Designing an antibody Fv against Escherichia coli TraB

The target is protein TraB from Escherichia coli: MNKVQIGAPRTSASPGVIMKPEGSVKIAVMNGSRQVDQVVNGEWLTMKVLPEAGLPKGIHQLSDAKDASKNVHPHKHVGQVLHDDGRNVYQFSEGGIVKHSRGIFEKPPVVGKNYEIAYSRGQGKVIGEVSQEQAAKAEQKRSRSI

The starting binder is an antibody Fv: VH: QVQLQESGPGLVKPSETLSLTCTVSGFSVSDYSWHWVRQAPGKGLEWLGVIFANGNTNYNTPFTSRLTISVDTSKNQFSLKLSSVTAADTAVYYCARMKDTPLDHWGQGTLVTVSS VL: EIVLTQSPDFQSVTPKEKVTITCRASQSVEEAVHWYQQKPDQSPKLLIKHASTLESGIPSRFSGSGSGTDFTLTINSLEAEDAATYYCQQSEDFPWTFGQGTKLEIK

This is the structural model for those sequences.
């Protein structure tokens, strides 16, 4: 039995949300905020409430993230950082959400900002923060190639 | 214009259930998350809990066994039920909207007295 | 649970003076601190969000600062209508908590 540290969240089944294994995390960007939800004892609980930070509205399943260090194509990722859990940094990229080791970042990334992150031989490098226009152009270019 | 209005009985007997409703105007109750906060006479503010639009809740620790917050989307309302009340539950009760984490809109408050 | 301790509990001040109210958190809350004003017999009103951002429609004589554990609300050139009780509140962790309040009166 896991002990909830602060307040006892009331559990419910949310429409459009598929139950995931224990400990799975989703980021729900809705209702004027960004919610960090986790499966605890078979039910989704809201663990933290954060500002929306300009992220796209919707439910973003972190369990769907692909590990960018494991030959995920393309090997250059441009998009908004969705979440930082101290171990992994999750980013919107072509084809969905990718995750990066927190260790490739010299300082914590800013959630909601766009970054360019490139991989060579499984090693990630943060190229830098990019503008929203540059991120939008990169996404548009990749959409046409599919 | 956003407006929040608490309603419910002003007097509740000990051991019974305190029941309040917050009527929301200017926005859909489905678009935000909603809080209850209370203030005992002459005292500070005490956070009771929140209901998120997806139906999840989070309650302050002392209230986890007694508090229920719920939403009625057809009436554009959310509500509070606090069971097994005592004189210590006498307070002004506020409903409030959460936007980007702070509570940016508050109802006018309603005094509930718990007295035998 | 994160405890917020405000200082002072009470202050009687002359109009036009600068007023400083502090809020100390028992553990880091980063910048997730918000300030509310409550006038007698009224609901709380949001003044400052996220430690330092002024809420729309709030006079510029109000300002906030701080991060981590130490936060400050400042009122430059106090006006008579600023007589109220002021609360800090943290949204970093559940349960959300308020400071005990600081009551300002005008001499």
């Amino acid at each position: 039995m896991n002990k909830v540290q602060i307040g006892a969240p009331r559990t419910s089944a949310s429409p459009g949300v598929i139950m995931k294994p224990e400990g799975s995390v989703k980021i729900a960007v809705m209702n004027g905020s960004r919610q960090v939800d986790q499966v605890v004892n078979g039910e989704w609980l809201t663990m933290k409430v954060l500002p929306e930070a300009g992220l796209p509205k919707g439910i973003h399943q972190l369990s769907d993230a692909k590990d960018a260090s494991k030959n995920v194509h393309p090997h250059k990722h441009v998009g908004q950082v969705l979440h930082d859990d101290g171990r992994n940094v999750y980013q919107f990229s072509e084809g969905g959400i990718v995750k990066h080791s927190r260790g490739i970042f010299e300082k914590p990334p800013v959630v909601g900002k766009n970054y360019e992150i490139a991989y060579s031989r499984g090693q990630g490098k943060v190229i830098g923060e990019v503008s929203q226009e540059q991120a939008a152009k990169a996404e548009q270019k990749r959409s046409r190639s599919i | 214009q956003v407006q929040l209005q608490e309603s419910g009985p002003g007097l509740v007997k000990p051991s019974e259930t305190l029941s309040l409703t917050c009527t929301v105007s200017g926005f859909s109750v489905s678009d935000y998350s909603w809080h209850w906060v209370r203030q005992a006479p002459g005292k500070g503010l005490e956070w009771l809990g929140v209901i998120f639009a997806n139906g999840n809740t989070n309650y302050n620790t002392p209230f986890t066994s007694r508090l229920t917050i719920s939403v009625d989307t057809s009436k554009n309302q959310f509500s509070l039920k606090l069971s097994s009340v005592t004189a210590a539950d006498t307070a002004v009760y506020y409903c409030a909207r959460m936007k980007d984490t702070p509570l940016d809109h508050w109802g006018q408050g309603t005094l509930v007295t718990v007295s035998s | 649970e994160i405890v917020l301790t405000q200082s002072p509990d009470f202050q009687s001040v002359t109009p036009k003076e600068k007023v400083t109210i502090t809020c100390r958190a028992s553990q880091s809350v980063e910048e997730a601190v918000h300030w509310y004003q409550q006038k007698p017999d009224q609901s709380p009103k949001l003044l400052i969000k996220h430690a330092s951002t002024l809420e729309s429609g709030i006079p510029s004589r109000f300002s906030g600062s701080g991060s981590g554990t130490d936060f400050t609300l400042t009122i430059n050139s106090l006006e008579a209508e600023d007589a109220a009780t002021y609360y800090c509140q943290q949204s970093e962790d559940f349960p959300w908590t308020f400071g005990q309040g600081t009551k300002l009166e005008i001499k």

The site combines target strand residues, including Q35 and T46 through L50, with loops around A8, R10, N31 and P51. At the start, heavy-chain F52, M98 and T101 and light-chain F94 gather around target V49. Heavy-chain N56 hydrogen-bonds to target T46, and light-chain E92 forms a salt bridge with target K48.

All structures and outcomes here come from computed predictions, not from measurement. Residues are numbered sequentially along each chain, not by an antibody scheme. Each step modifies the working design, meaning the best so far, and is judged against it.

1. Q: What is your best estimate: do heavy-chain Y32Q and N56Q strengthen, weaken or preserve binding? A: They weaken it, by this prediction, and the starting design stays. Heavy-chain Y32 originally rests against target N31, while N56 bonds to target T46. The variant cannot be placed reliably on the target, so its contacts offer no explanation, and neither substitution can be blamed alone.

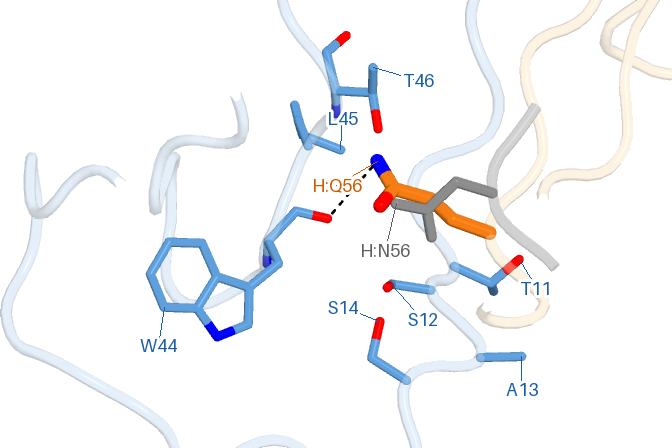
Heavy-chain N56Q is shown near target S14, W44 and T46, with the old side chain gray, the new one orange and target residues blue. Only one of the repeated predictions is pictured each time, with dashes for its possible hydrogen bonds; only those that persist from model to model count as bonds in the text.

2. Q: Would you expect heavy-chain S33A and A53P to help the binder engage the target? A: No, predicted engagement is about the same, and neither is kept. The alanine gives up the serine's faint contact with target Q35, while the proline meets target M30 from a position that had no consistent partner. The binder shifts and adds contacts with target R10 and T46, without a net benefit.

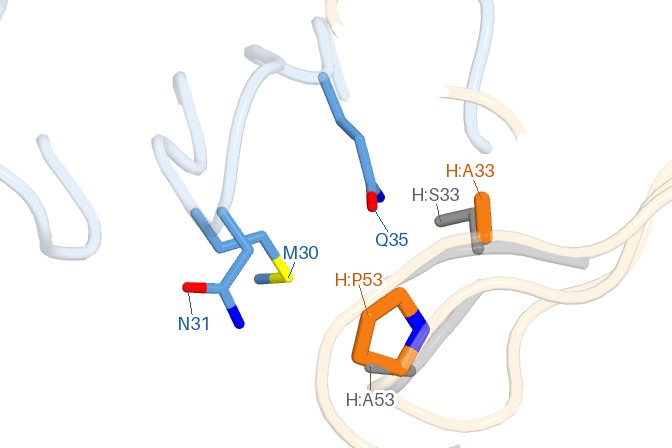
Heavy-chain S33A and A53P are shown with target M30, N31 and Q35.

3. Q: Does heavy-chain N54E hurt binding? A: No, it is predicted to help greatly, and it enters the working design. In CDR-H2, the asparagine only grazes target S14, Q35 and D37. The longer glutamate hydrogen-bonds to target Q35, although it sits near the like charge of target D37. Elsewhere, light-chain W96 gains contact with target V49 and light-chain F94 leaves target K48. The reach of the new carboxylate may outweigh the repulsion.

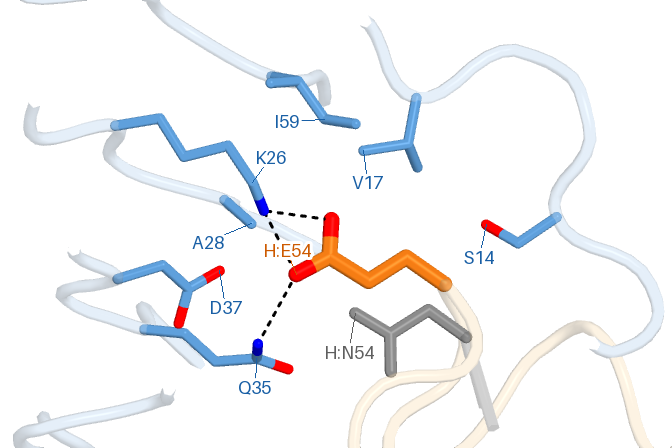
Heavy-chain N54E is shown with target S14, K26, Q35 and D37.

4. Q: Is heavy-chain D31N together with light-chain F94Q harmful or helpful? A: Very harmful, the prediction suggests, so both are dropped. Beforehand, heavy-chain D31 hardly meets target N31, whereas light-chain F94 lies against target M47 and V49. No dependable binding arrangement emerges for the variant. Putting a polar amide on that hydrophobic patch is a plausible cause, but this step does not separate the substitutions.

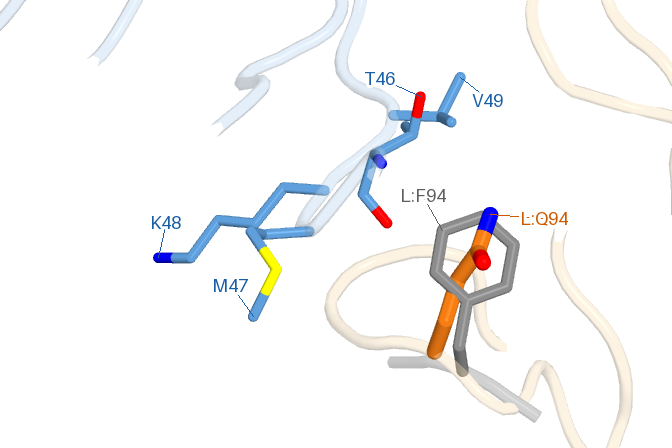
Light-chain F94Q is shown beside target T46, M47, K48 and V49.

5. Q: What's the binding verdict on heavy-chain E54D? A: Unfavorable: weaker predicted binding, so glutamate stays. Aspartate keeps the hydrogen bond to target Q35, remains near target D37 and adds contact with target M30. The binder moves, gaining contacts at target G7, A8 and P51 while light-chain W96 loses target V49. Since the charge is unchanged, side-chain length probably matters here.

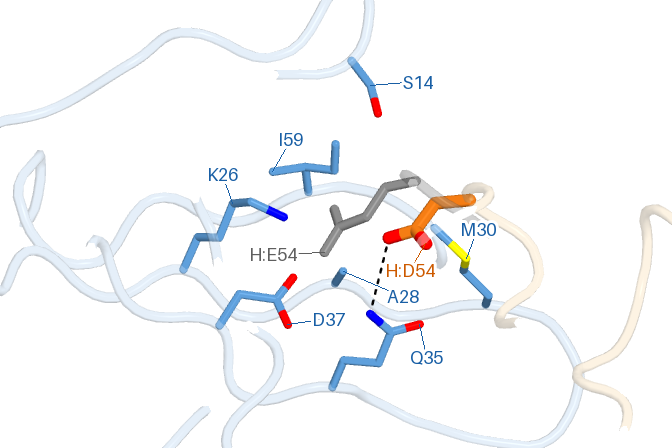
Heavy-chain E54D is shown with target M30, Q35 and D37.

6. Q: Would you estimate that heavy-chain N58H and Y59L strengthen, weaken or preserve binding? A: They preserve it, by this estimate, and are not carried forward. The asparagine only brushes target Q5 and T46, while the histidine meets target V4 and bonds to the backbone of target T46. The leucine leans on target Q5, replacing the tyrosine's backbone bond to that residue and its packing against target G7 and A8. As the binder shifts, gains and losses seem to cancel.

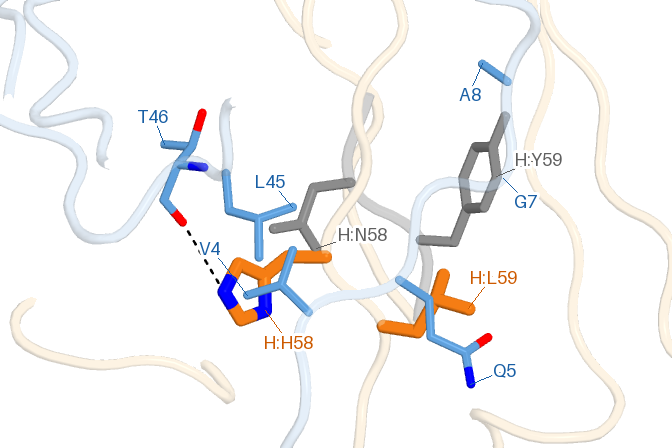
Heavy-chain N58H and Y59L are shown with target V4, Q5, G7, A8 and T46.

7. Q: Would you expect light-chain F94M to help engagement? A: No, it is expected to hinder engagement severely, and phenylalanine stays. The ring covers target M47 and V49, but methionine retains only V49. The binder repositions, and new heavy-chain contacts with target S14, N31 and D37 do not compensate. Read alongside step 4, this suggests that the patch needs a broad, rigid ring, which neither a polar nor a hydrophobic flexible chain replaces.

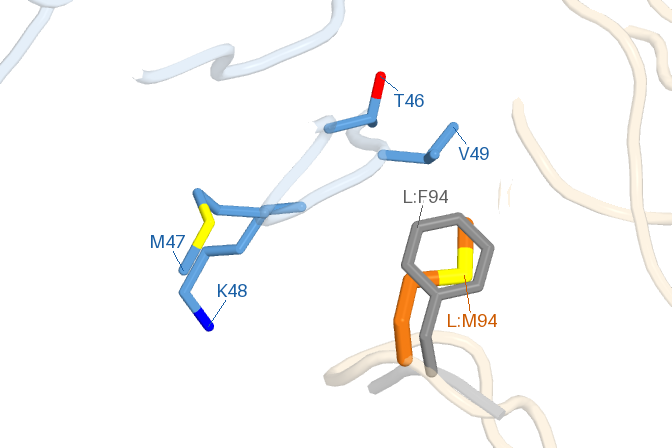
Light-chain F94M is shown beside target T46, M47, K48 and V49.

8. Q: Does heavy-chain D31Y hurt binding? A: Yes, it hurts predicted binding badly and is discarded. Where the aspartate scarcely reaches target N31, the tyrosine lies against it and bonds to it through its own backbone. The binder shifts, adding bonds to target S12 and S14 and separating light-chain W96 from target V49. The local contacts look richer and do not explain so large a loss.

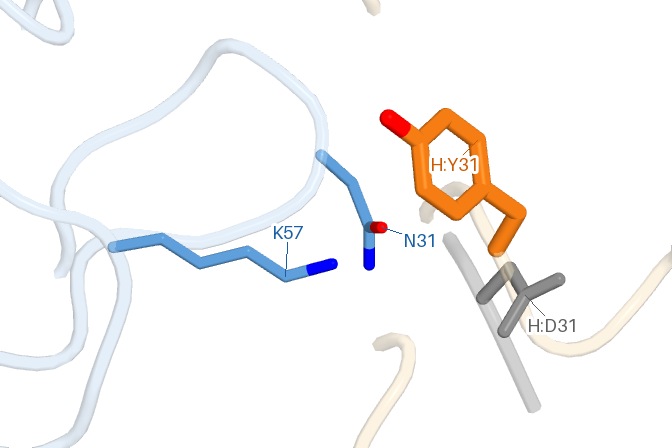
Heavy-chain D31Y is shown with target N31 and K57.

9. Q: Is heavy-chain T101L harmful or helpful? A: Neither, as modelled, so threonine stays. Both side chains touch target V49 and L50, and leucine also reaches target P51. With a change in pose, bonds form to target R10 and S12, while light-chain W96 again loses target V49. This hydrophobic stretch appears to accept either residue, and losing that tryptophan contact is evidently not always costly.

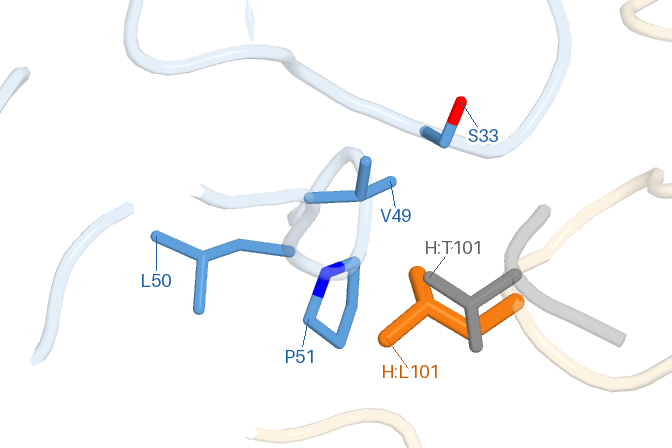
Heavy-chain T101L is shown with target V49, L50 and P51.

10. Q: What's the binding verdict on heavy-chain D100L? A: Unfavorable: much weaker predicted binding, and it is not kept. In the working design, this CDR-H3 aspartate bonds through its backbone to target S33. Leucine instead rests on target G32, and the binder moves so that heavy-chain T101 loses target L50 and light-chain W96 loses target V49. The small, charged aspartate may help seat its loop.

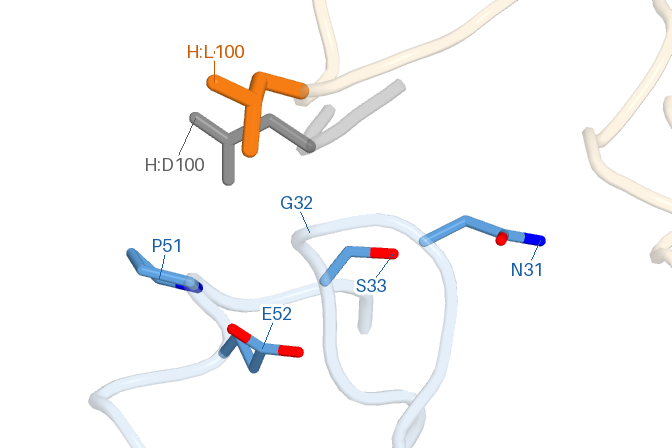
Heavy-chain D100L is shown with target G32, S33, P51 and E52.

11. Q: By your best estimate, does heavy-chain D100H strengthen, weaken or preserve binding? A: It weakens binding sharply, by this prediction, and aspartate stays. Histidine retains the backbone bond to target S33 and adds packing and hydrogen bonds at target G32. In the altered pose, however, light-chain F94 loses target M47 and light-chain W96 loses target V49. The bond to target S33 is therefore not enough, and the cost may lie in disturbed packing elsewhere.

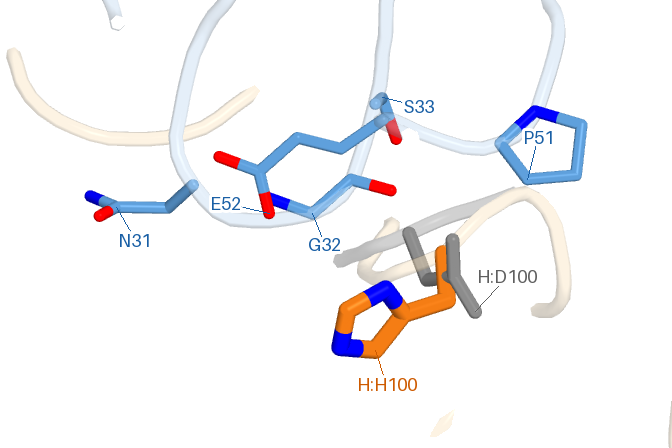
Heavy-chain D100H is shown with target N31, G32 and S33.

12. Q: Would you expect heavy-chain Y59L with light-chain H50V to help engagement? A: No, modelled engagement seems unaffected, and neither is adopted. The leucine keeps the tyrosine's contact with target A8 but not those with Q5 and G7. The valine loses the histidine's marginal touch on target P51. The binder shifts and heavy-chain E54 loses its bond to target Q35, but new packing along target A8, P9 and R10 may offset these losses.

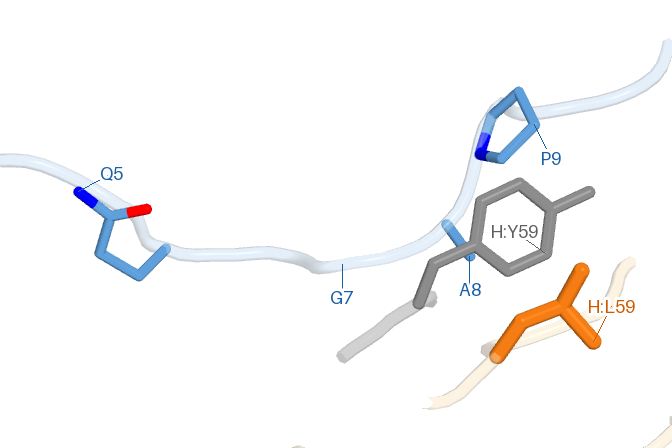
Heavy-chain Y59L is shown with target Q5, G7, A8 and P9.

13. Q: Does heavy-chain D100F hurt binding? A: Yes, computed binding suffers greatly, and the working design stands. Phenylalanine exchanges the backbone bond to target S33 for packing against target N31 and G32. As the binder moves, heavy-chain M98 and T101 both lose target V49, and T101 also loses target L50. Leucine, histidine and phenylalanine are all larger than aspartate and lack its negative charge, so either property could be responsible.

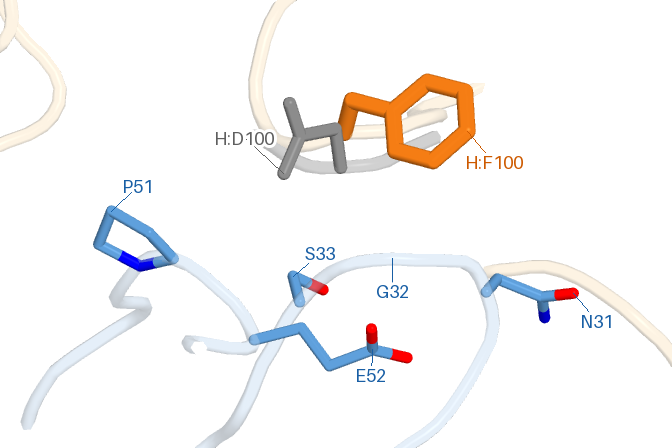
Heavy-chain D100F is shown with target N31, G32, S33 and P51.

14. Q: Are heavy-chain I51S and G55Y harmful or helpful? A: Helpful, the prediction suggests, and both join the working design. Heavy-chain position 51 has no lasting target contact before or after. The glycine has none either, but the tyrosine lies against target S14, P15 and M30. In the new pose, heavy-chain S30 and S33 bond to target N31, while heavy-chain E54 leaves both target Q35 and the like charge of D37. The added ring and reduced repulsion could each contribute, though neither substitution is tested alone.

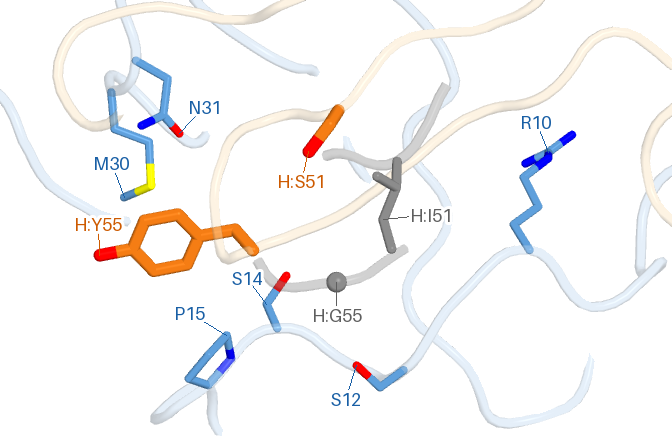
Heavy-chain I51S and G55Y are shown with target S14, P15, M30 and N31.

15. Q: What's the binding verdict on heavy-chain F52L? A: Favorable: stronger predicted binding, and it is carried forward. Leucine touches target Q35, T46 and V49, just as phenylalanine does. The binder resettles, bringing heavy-chain A53 against target M30 and N31 and letting the backbone of heavy-chain Y32 bond to target N31. The bonds to target N31 gained in step 14 are lost, and heavy-chain Y55 leaves target M30. The smaller side chain may let its neighbors fit more closely.

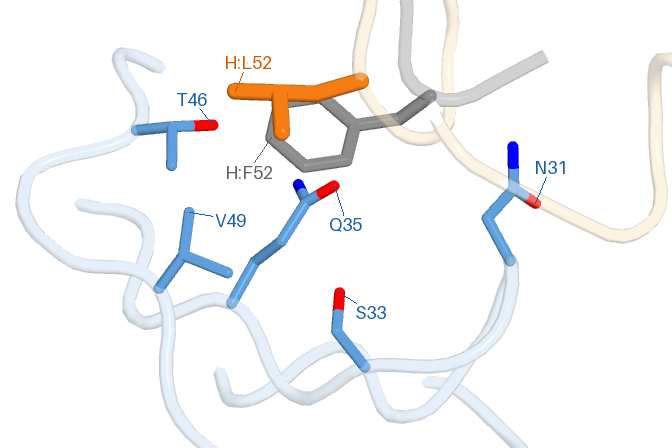
Heavy-chain F52L is shown with target Q35, T46 and V49.

16. Q: Do you estimate that heavy-chain E54H strengthens, weakens or preserves binding? A: It weakens it, by this prediction, so glutamate remains. In the working design, the glutamate now forms a salt bridge with target K26, touches M30 and is again near D37. Histidine bonds to target S14 and contacts target S14, V17, M30 and I59, but the salt bridge disappears. Backbone bonds to target N31 are also lost, as is the contact of heavy-chain L52 with target V49. Since glutamate also outperforms asparagine and aspartate, this position seems to need both length and negative charge.

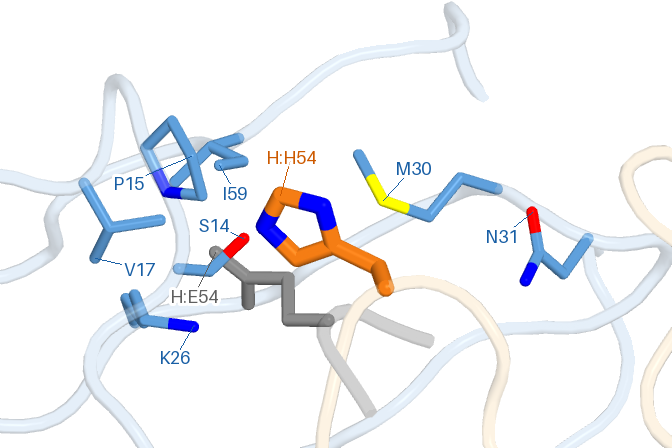
Heavy-chain E54H is shown with target S14, V17, K26, M30 and I59.

The best design overall carries heavy-chain I51S, F52L, N54E and G55Y, with the light chain unchanged. It is predicted to bind far better than the start, and its interface is modelled with confidence.

Its sequence is: VH: QVQLQESGPGLVKPSETLSLTCTVSGFSVSDYSWHWVRQAPGKGLEWLGVSLAEYNTNYNTPFTSRLTISVDTSKNQFSLKLSSVTAADTAVYYCARMKDTPLDHWGQGTLVTVSS VL: EIVLTQSPDFQSVTPKEKVTITCRASQSVEEAVHWYQQKPDQSPKLLIKHASTLESGIPSRFSGSGSGTDFTLTINSLEAEDAATYYCQQSEDFPWTFGQGTKLEIK

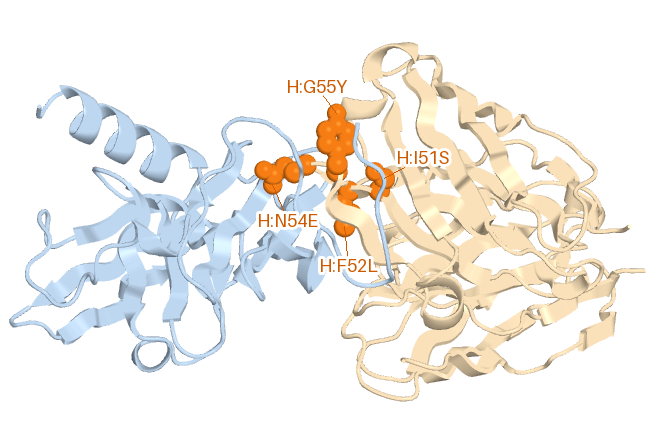
The whole final complex is shown with the target pale blue, the binder pale orange and the side chains that differ from the start as orange spheres.

For this target, the predictions favor a hydrophobic cluster around target V49: an aromatic ring at light-chain 94, leucine over phenylalanine at heavy-chain 52, and threonine or leucine at heavy-chain 101. Heavy-chain M98 completes the cluster and light-chain E92 pairs with target K48, though neither is varied here.

Around that core, they favor glutamate at heavy-chain 54, within reach of target K26, and aspartate at heavy-chain 100, beside target G32, P51 and E52. Serine and tyrosine at heavy-chain 51 and 55 are favored as a pair. The backbone of heavy-chain 31 to 33 holds target N31 and G32, and heavy-chain N56 keeps its bond to target T46.

The predictions argue against a flexible replacement for light-chain F94, bulkier uncharged residues at heavy-chain 100, tyrosine at heavy-chain 31, and shortening or neutralizing heavy-chain E54. Extra local contacts are a poor guide on their own, so judge each substitution by how the whole binder settles on the target.